Editing a minibinder against a Caulobacteraceae PAS domain-containing protein

This site on a PAS domain-containing protein from Caulobacteraceae mixes aromatic and aliphatic side chains with charges of both signs and exposed backbone groups. A binder has to cover the greasy parts without stranding polar groups away from water or a partner.

Target sequence: MLDYLARQYADSDTAVVITDVDFSATGPKILFSNAAAERMTGYAPSEMIGRTPRMLQGAGTTLAARKALARAIRRDDRSTVVIRNYRKNGEPYDCAISVQILRDAAGAPTLALAFEQERPIRAGRRRTFGD

Starting minibinder, 71 residues: MITFKEFLKLLEEEQPDFKEFLEKGDREAVLKAVKALFDRNPDIDSENPVEMKLFLPVLSGQALLIAEQTA

Predicted structure:
């Protein structure tokens, strides 16, 4: 299954990251990332495989965004969550993430696949009324 | 471009038993349902054929994963 998905998404214009389903404190672990993900993050697949997607988070990543992503995964509702990530060169960017859980015939999770898209950073993210 | 969640909702609205196609590993039925959705809903962003290329493989892979286990 991983090889099939990797072939399908290798040259996609959308960033795709595939992980195992160990959602404990040490996981999940990246099993695949495509060329679009390399262009977005600045990390080659060899630098990401075996690590957790949390490697992309940093000082500006809010606890609320991390909790929203964990909640979306736990509910398996494919909700899009915007989270502040950091490229390899340290540049911040906002990433819209949705996670798809692939399940076997018994309904057990087997892989998690993320579609990831960069969003423009909005002026006034911290503004009040009247801005 | 619509989200995958929105895409799935449209599939289920057009084909109420779509989820059963996935759960049974019926890849042909999954592909037919996706094609029918695009044929009936040209407003699913005609400038964005990427939805077919982006969403179909994960749905096809889900069906294959089940079909391999039940074959």
């Amino acid at each position: 299954m991983l090889d099939y998905l990797a072939r399908q998404y290798a040259d996609s214009d959308t960033a795709v990251v595939i992980t195992d389903v160990d959602f404990s404190a040490t996981g999940p672990k990246i099993l695949f990332s495509n060329a679009a993900a390399e262009r977005m993050t600045g990390y080659a697949p060899s630098e990401m495989i075996g690590r957790t997607p949390r490697m992309l988070q940093g000082a500006g990543t809010t606890l609320a965004a991390r909790k929203a992503l964990a909640r979306a995964i736990r509910r398996d509702d494919r909700s899009t969550v915007v989270i502040r990530n950091y490229r390899k060169n340290g540049e911040p960017y906002d990433c819209a993430i949705s996670v798809q859980i692939l399940r076997d015939a018994a309904g057990a999770p087997t892989l998690a696949l993320a579609f990831e898209q960069e969003r423009p950073i909005r002026a006034g993210r911290r503004r009040t009324f009247g801005d | 471009m619509i989200t995958f969640k929105e895409f799935l909702k449209l599939l289920e609205e057009e084909q109420p038993d779509f989820k059963e196609f996935l759960e049974k590993g019926d890849r042909e039925a999954v592909l037919k349902a996706v094609k029918a959705l695009f044929d009936r809903n040209p407003d699913i962003d005609s400038e964005n054929p990427v939805e077919m290329k982006l969403f179909l493989p994960v749905l096809s892979g889900q069906a294959l994963l089940i079909a391999e286990q039940t074959a």

Every structure and outcome here comes from computational prediction, and none is measured.

Candidate 1 is G61A/Q69E, both in binder helix 4. G61 grazes target M1, Y4 and L102, while Q69 rests on target D104 and A105 and hydrogen-bonds to the A105 backbone. The pair is predicted to be damaging. A61 presses on target M1, Y4, L5 and L102, E69 sits near the like charge of target D104, and binder F4 loses its contacts. Crowding or repulsion could be responsible.

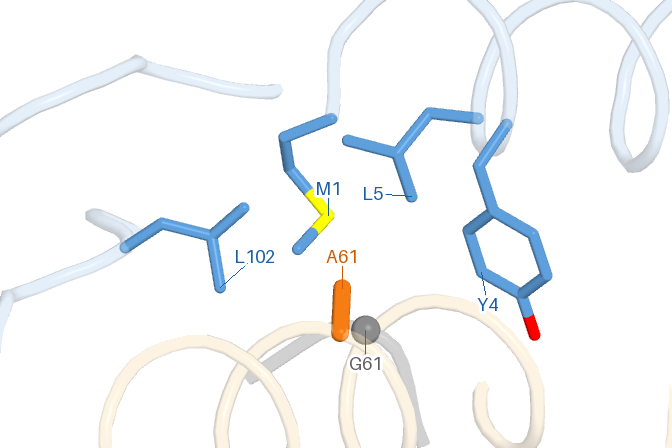
G61A beside target M1, Y4, L5 and L102, with the old side chain gray, the new one orange and target residues blue. Dashes in these pictures mark polar contacts in a single prediction; some don't hold up in repeat predictions, and the text doesn't count them.

Candidate 2 is V58E. This helix 4 valine lies against target Q100 and F115, and its backbone hydrogen-bonds to target Y9. The prediction is severely damaging, with no reliable placement of the binder. A carboxylate probably cannot repay the cost of shedding water beside the phenyl ring.

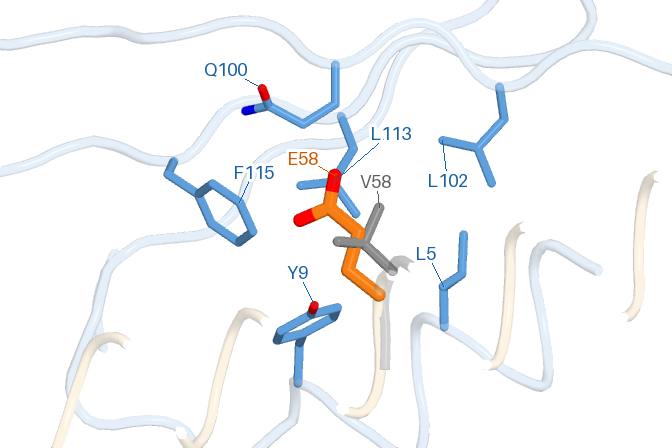
V58E laid onto the earlier pose, among target Y9, Q100, L102, L113 and F115.

Candidate 3, L64A/Q69E, shortens a helix 4 leucine that touches target Y4 and charges the glutamine beside target D104 and A105. Together the edits are predicted to be strongly damaging. The binding geometry becomes uncertain, so contacts cannot explain the loss or assign it to either edit.

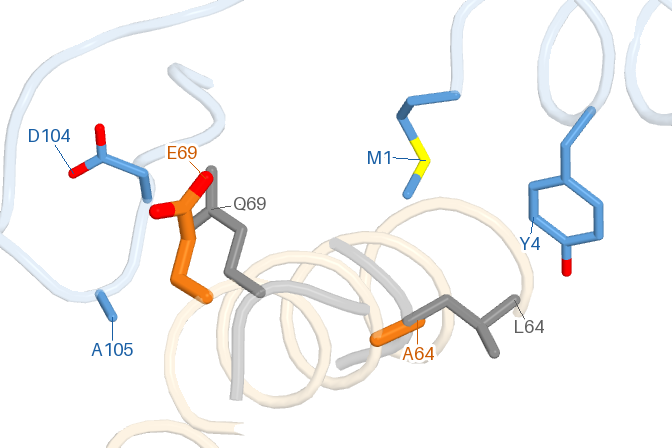
L64A and Q69E with target M1, Y4, D104 and A105.

Candidate 4 is G61A alone, adding a methyl group where glycine skims target M1, Y4 and L102. It is predicted to be damaging, and no dependable pose emerges. The helix may approach the target too closely here to accept even a small side chain.

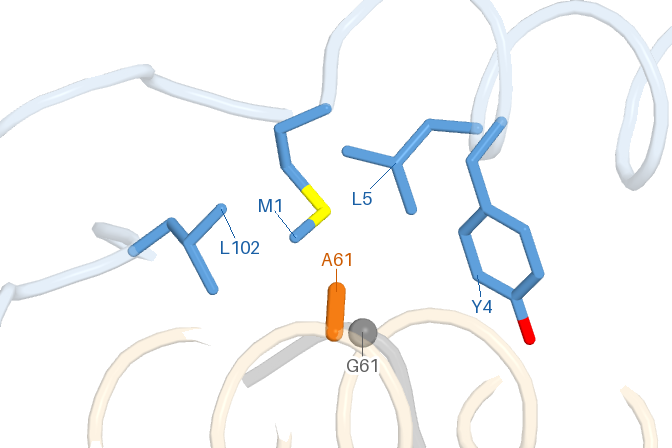
G61A facing target M1, Y4, L5 and L102.

Candidate 5 is S60M/Q62R/L65E, all in helix 4. S60 hydrogen-bonds to target Y4, Q62 to the target R103 backbone, and L65 covers target L102, R103, D104 and T110. The set comes out as heavily damaging, without a credible complex. Lost hydrogen bonds could contribute, as could placing arginine near target R103 and glutamate near target D104.

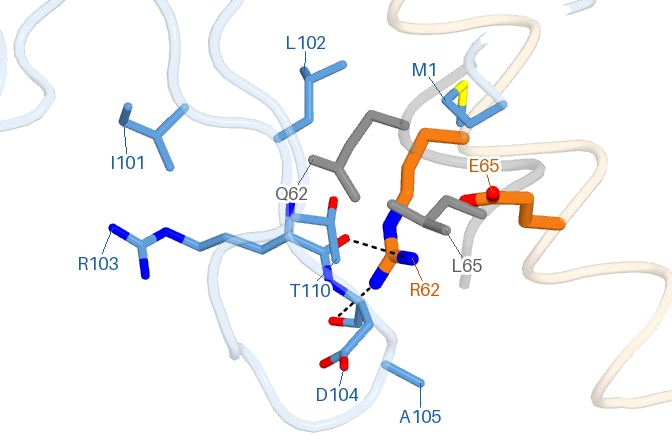
Q62R and L65E with target L102, R103, D104 and T110.

Candidate 6 is F55L/Q62M/I66L. In helix 4, F55 meets target F115, Q62 bonds to the target R103 backbone, and I66 touches target A105. A strongly damaging effect is predicted, and the pose is unresolved. Methionine cannot reproduce glutamine's hydrogen bonding, though the two changes in hydrophobic shape may also matter.

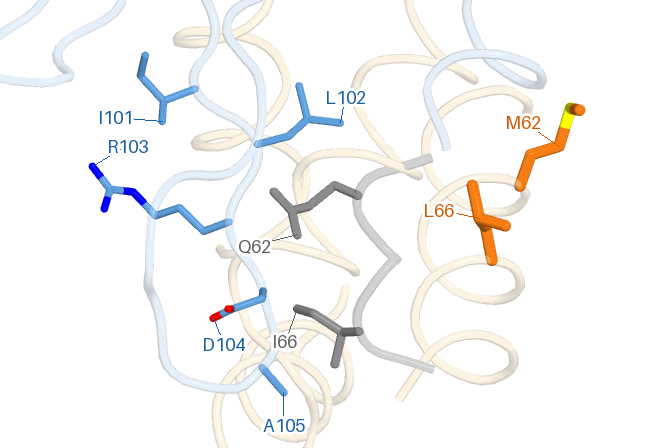
Q62M and I66L laid onto the earlier pose, along target I101 to A105.

Candidate 7, G61A/A71Q, alters the glycine near target M1, Y4 and L102 and the binder's last residue, which has no lasting target contact. This is predicted to be damaging, leaving the placement in doubt. The result resembles G61A alone, suggesting that the terminal glutamine offers no rescue.

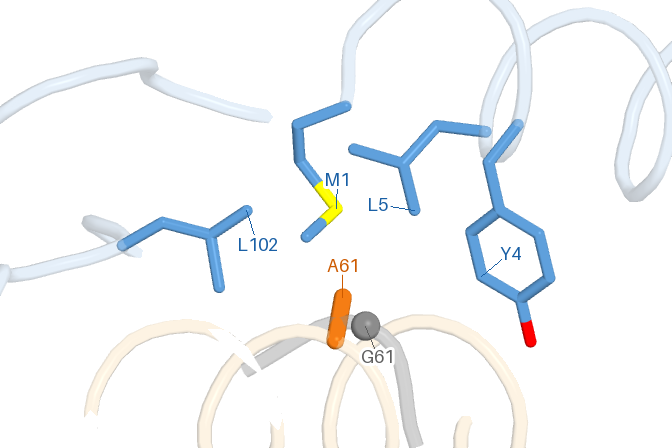
G61A near target M1, Y4, L5 and L102.

Candidate 8, S60E/Q62Y, replaces the hydrogen-bond partners of target Y4 and the target R103 backbone. The computed effect is severely damaging, and no trustworthy arrangement is found. Both replacements are larger and may not fit the original bonding geometry, but their effects cannot be separated.

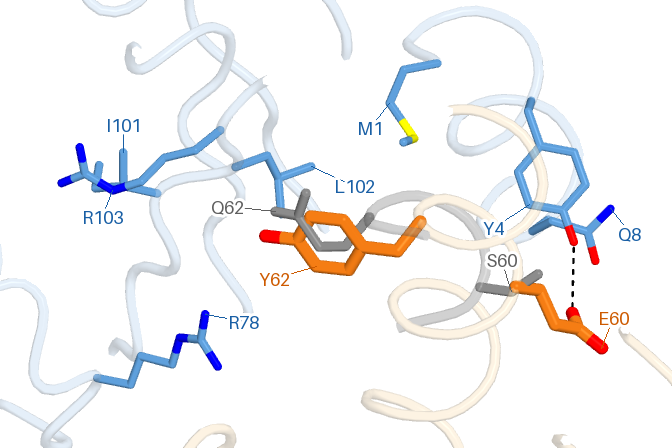
S60E and Q62Y with target Y4, Q8, L102 and R103.

Candidate 9 is A36E/L64A. A36, in helix 3, has no persistent partner on the target, and L64 leans on target Y4. The pair is predicted to be advantageous and replaces the start as the best design so far. E36 still makes no steady contact, and A64 only brushes target M1. However, binder Q15 now hydrogen-bonds to target Y4, binder D17 and F21 close around that tyrosine, and binder F4 leaves the interface. Trimming the leucine may make room for these new partners. Since L64A is also part of candidate 3, any benefit appears to depend on the accompanying sequence.

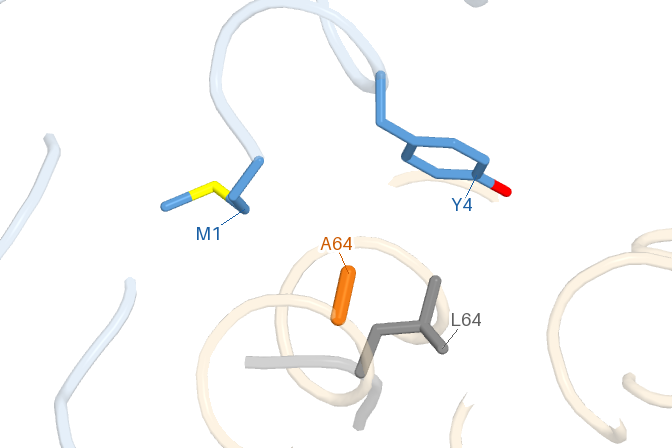
L64A beside target M1 and Y4.

Candidate 10 adds D43G/L65N to that design. Loop residue D43 lightly touches target R78, while L65 now lies against target M1, R103, D104 and T110. The edits are predicted to be highly damaging, with no settled pose. Asparagine probably fails to replace leucine's nonpolar surface, and glycine may loosen the loop.

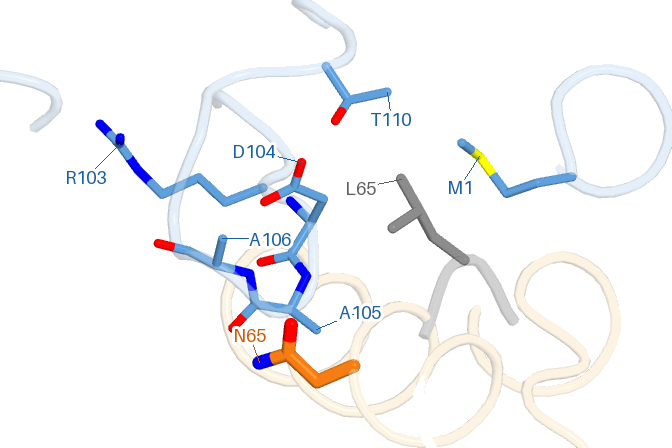
L65N laid onto the earlier pose, near target M1, R103, D104 and T110.

Candidate 11 is F55D/P57T/Q69M, in helix 4. F55 now rests on target R78, P57 on target Q8 and Y9, and Q69 on target D104 and A105, bonding to the latter's backbone. The combination is strongly damaging in the prediction, and the binder cannot be placed reliably. Lost ring packing or the lost hydrogen bond could each be the cause.

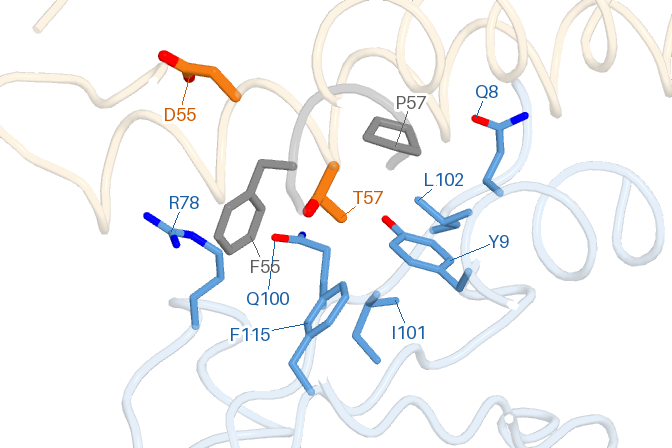
F55D and P57T laid onto the earlier pose, with target Q8, Y9, R78 and F115.

Candidate 12 is D17E/Q69E. D17, in helix 2, touches target Y4, and Q69 meets target D104 and A105. The change is predicted to be advantageous, and both edits carry forward. E17 stays against target Y4 and gains a salt bridge to target R7, plausibly through its longer reach. E69 keeps the hydrogen bond to the target A105 backbone despite nearby target D104, while binder R40 loses bonds to the backbone of target R75 and D76. The salt bridge is a likely contributor, although neither edit is isolated.

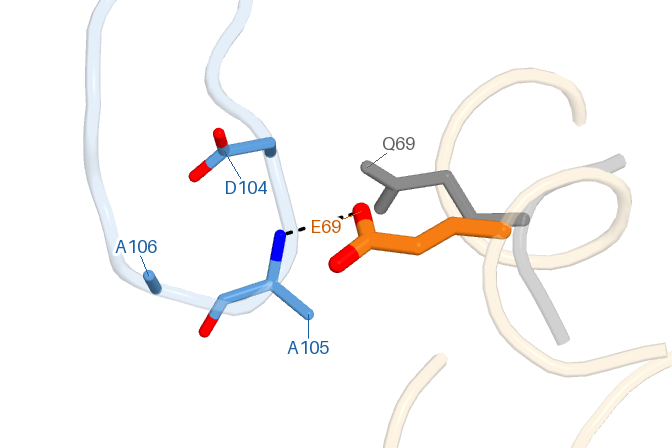
Q69E beside target D104, A105 and A106.

Candidate 13 is Q15E/L37Q/S46P. Loop residue Q15 hydrogen-bonds to target Y4 and Q8, L37 in helix 3 contacts target Q100, and loop residue S46 has no steady partner. Predicted to be advantageous, all three join the best design so far. Q37 hydrogen-bonds to target Q100 and the target I101 backbone, E15 keeps only the Y4 bond, and P46 remains uninvolved. Binder E68 also reaches target M1. An amide may suit this strand's polar groups better than leucine, though the gain belongs to the set.

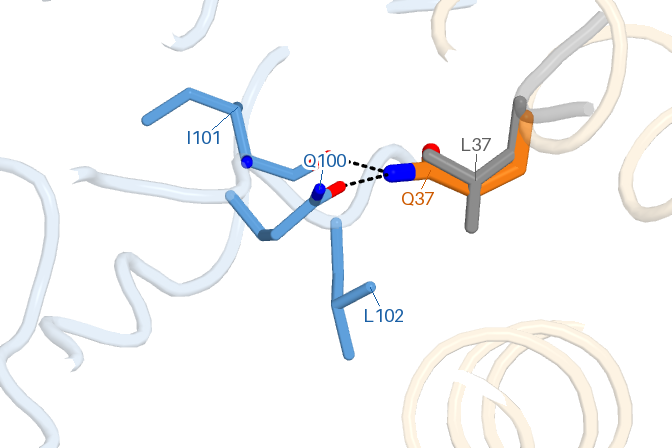
L37Q with target Q100, I101 and L102.

Candidate 14 is F7M, at a helix 1 position without sustained target contact. This edit is predicted to be advantageous and is kept. M7 has no steady contact either, but binder P16 now settles against target Q8. The contacts do not really explain the gain, which might reflect repacking within the binder.

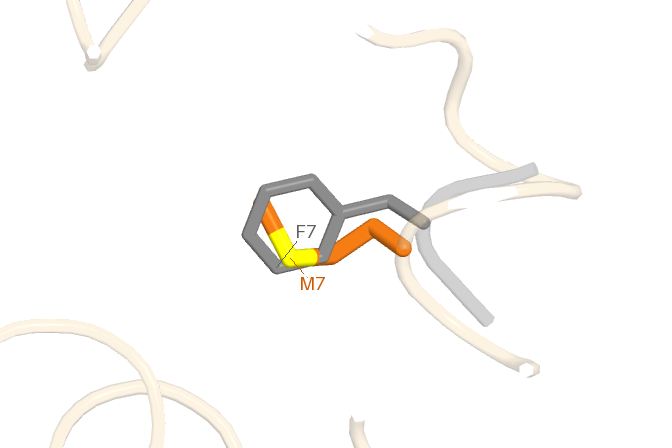
F7M, with no target residue close enough to draw.

Candidate 15 is Q62F. The glutamine lies against target L102 and hydrogen-bonds to the target R103 backbone. Replacing it is predicted to be severely damaging. F62 contacts target M1 and R103 without that bond, binder Q37 loses its hydrogen bonds, and binder P16 leaves target Q8. The Q62 amide probably helps align the binder on the strand, consistent with the large losses whenever it is replaced.

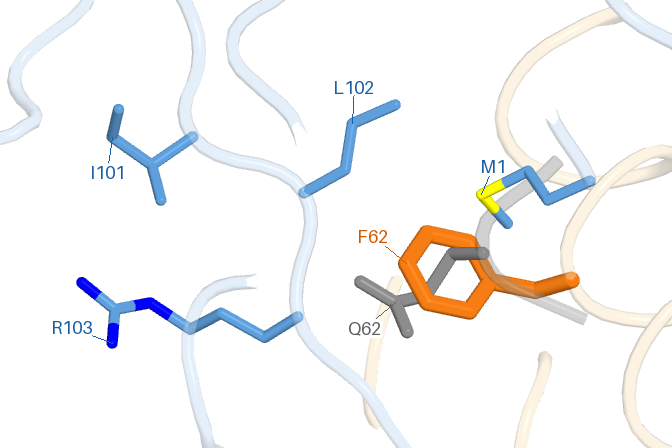
Q62F among target M1, I101, L102 and R103.

Candidate 16 is E15M/E17D. E15 hydrogen-bonds to target Y4, while E17 touches that ring and pairs with target R7. The edits are predicted to be tolerated, with essentially no change, and are not kept. M15 lies against target Q8, and D17 retains Y4 contact without the salt bridge. Binder P16, A64 and E68 also lose interactions. New packing may offset these losses, or the polar links may matter less than they appear to.

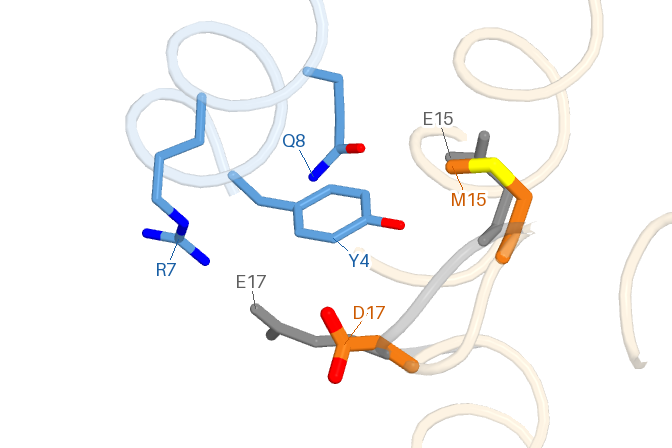
E15M and E17D with target Y4, R7 and Q8.

The best design overall is candidate 14, carrying F7M/Q15E/D17E/A36E/L37Q/S46P/L64A/Q69E. It is predicted to be far better than the start, with a confidently modelled interface.

Final sequence: MITFKEMLKLLEEEEPEFKEFLEKGDREAVLKAVKEQFDRNPDIDPENPVEMKLFLPVLSGQAALIAEETA

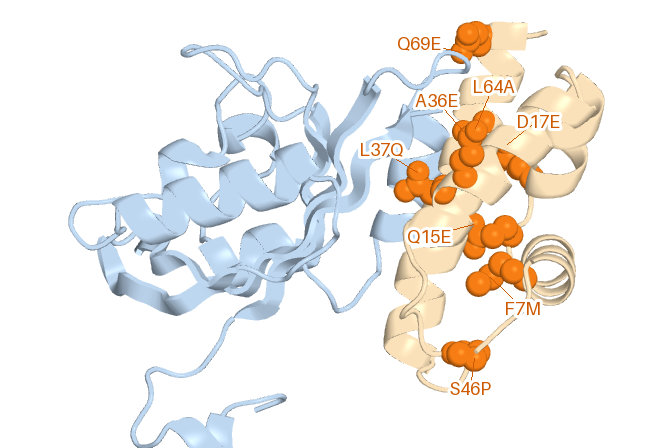
The final complex, with the target pale blue, the binder pale orange and side chains that differ from the start as orange spheres.

The predictions favor a binder whose helix 4 lays nonpolar side chains across the site: L54, P57 and V58 around target Y9 and F115, and L65 against target M1, D104 and T110. They favor glycine at binder position 61 and glutamine at 62, bonded to the target R103 backbone. With less direct support, they favor a small residue at 64, binder S60, F21 and E17 around target Y4, an amide at 37 facing target Q100 and I101, and a hydrogen-bonding residue at 69 beside target A105. Binder positions 15 and 17 allow some variation. The clearest things to avoid are an acid at 58, added bulk at 61 and an aromatic ring at 62, while polar replacements at 65 appear only in strongly damaging combinations.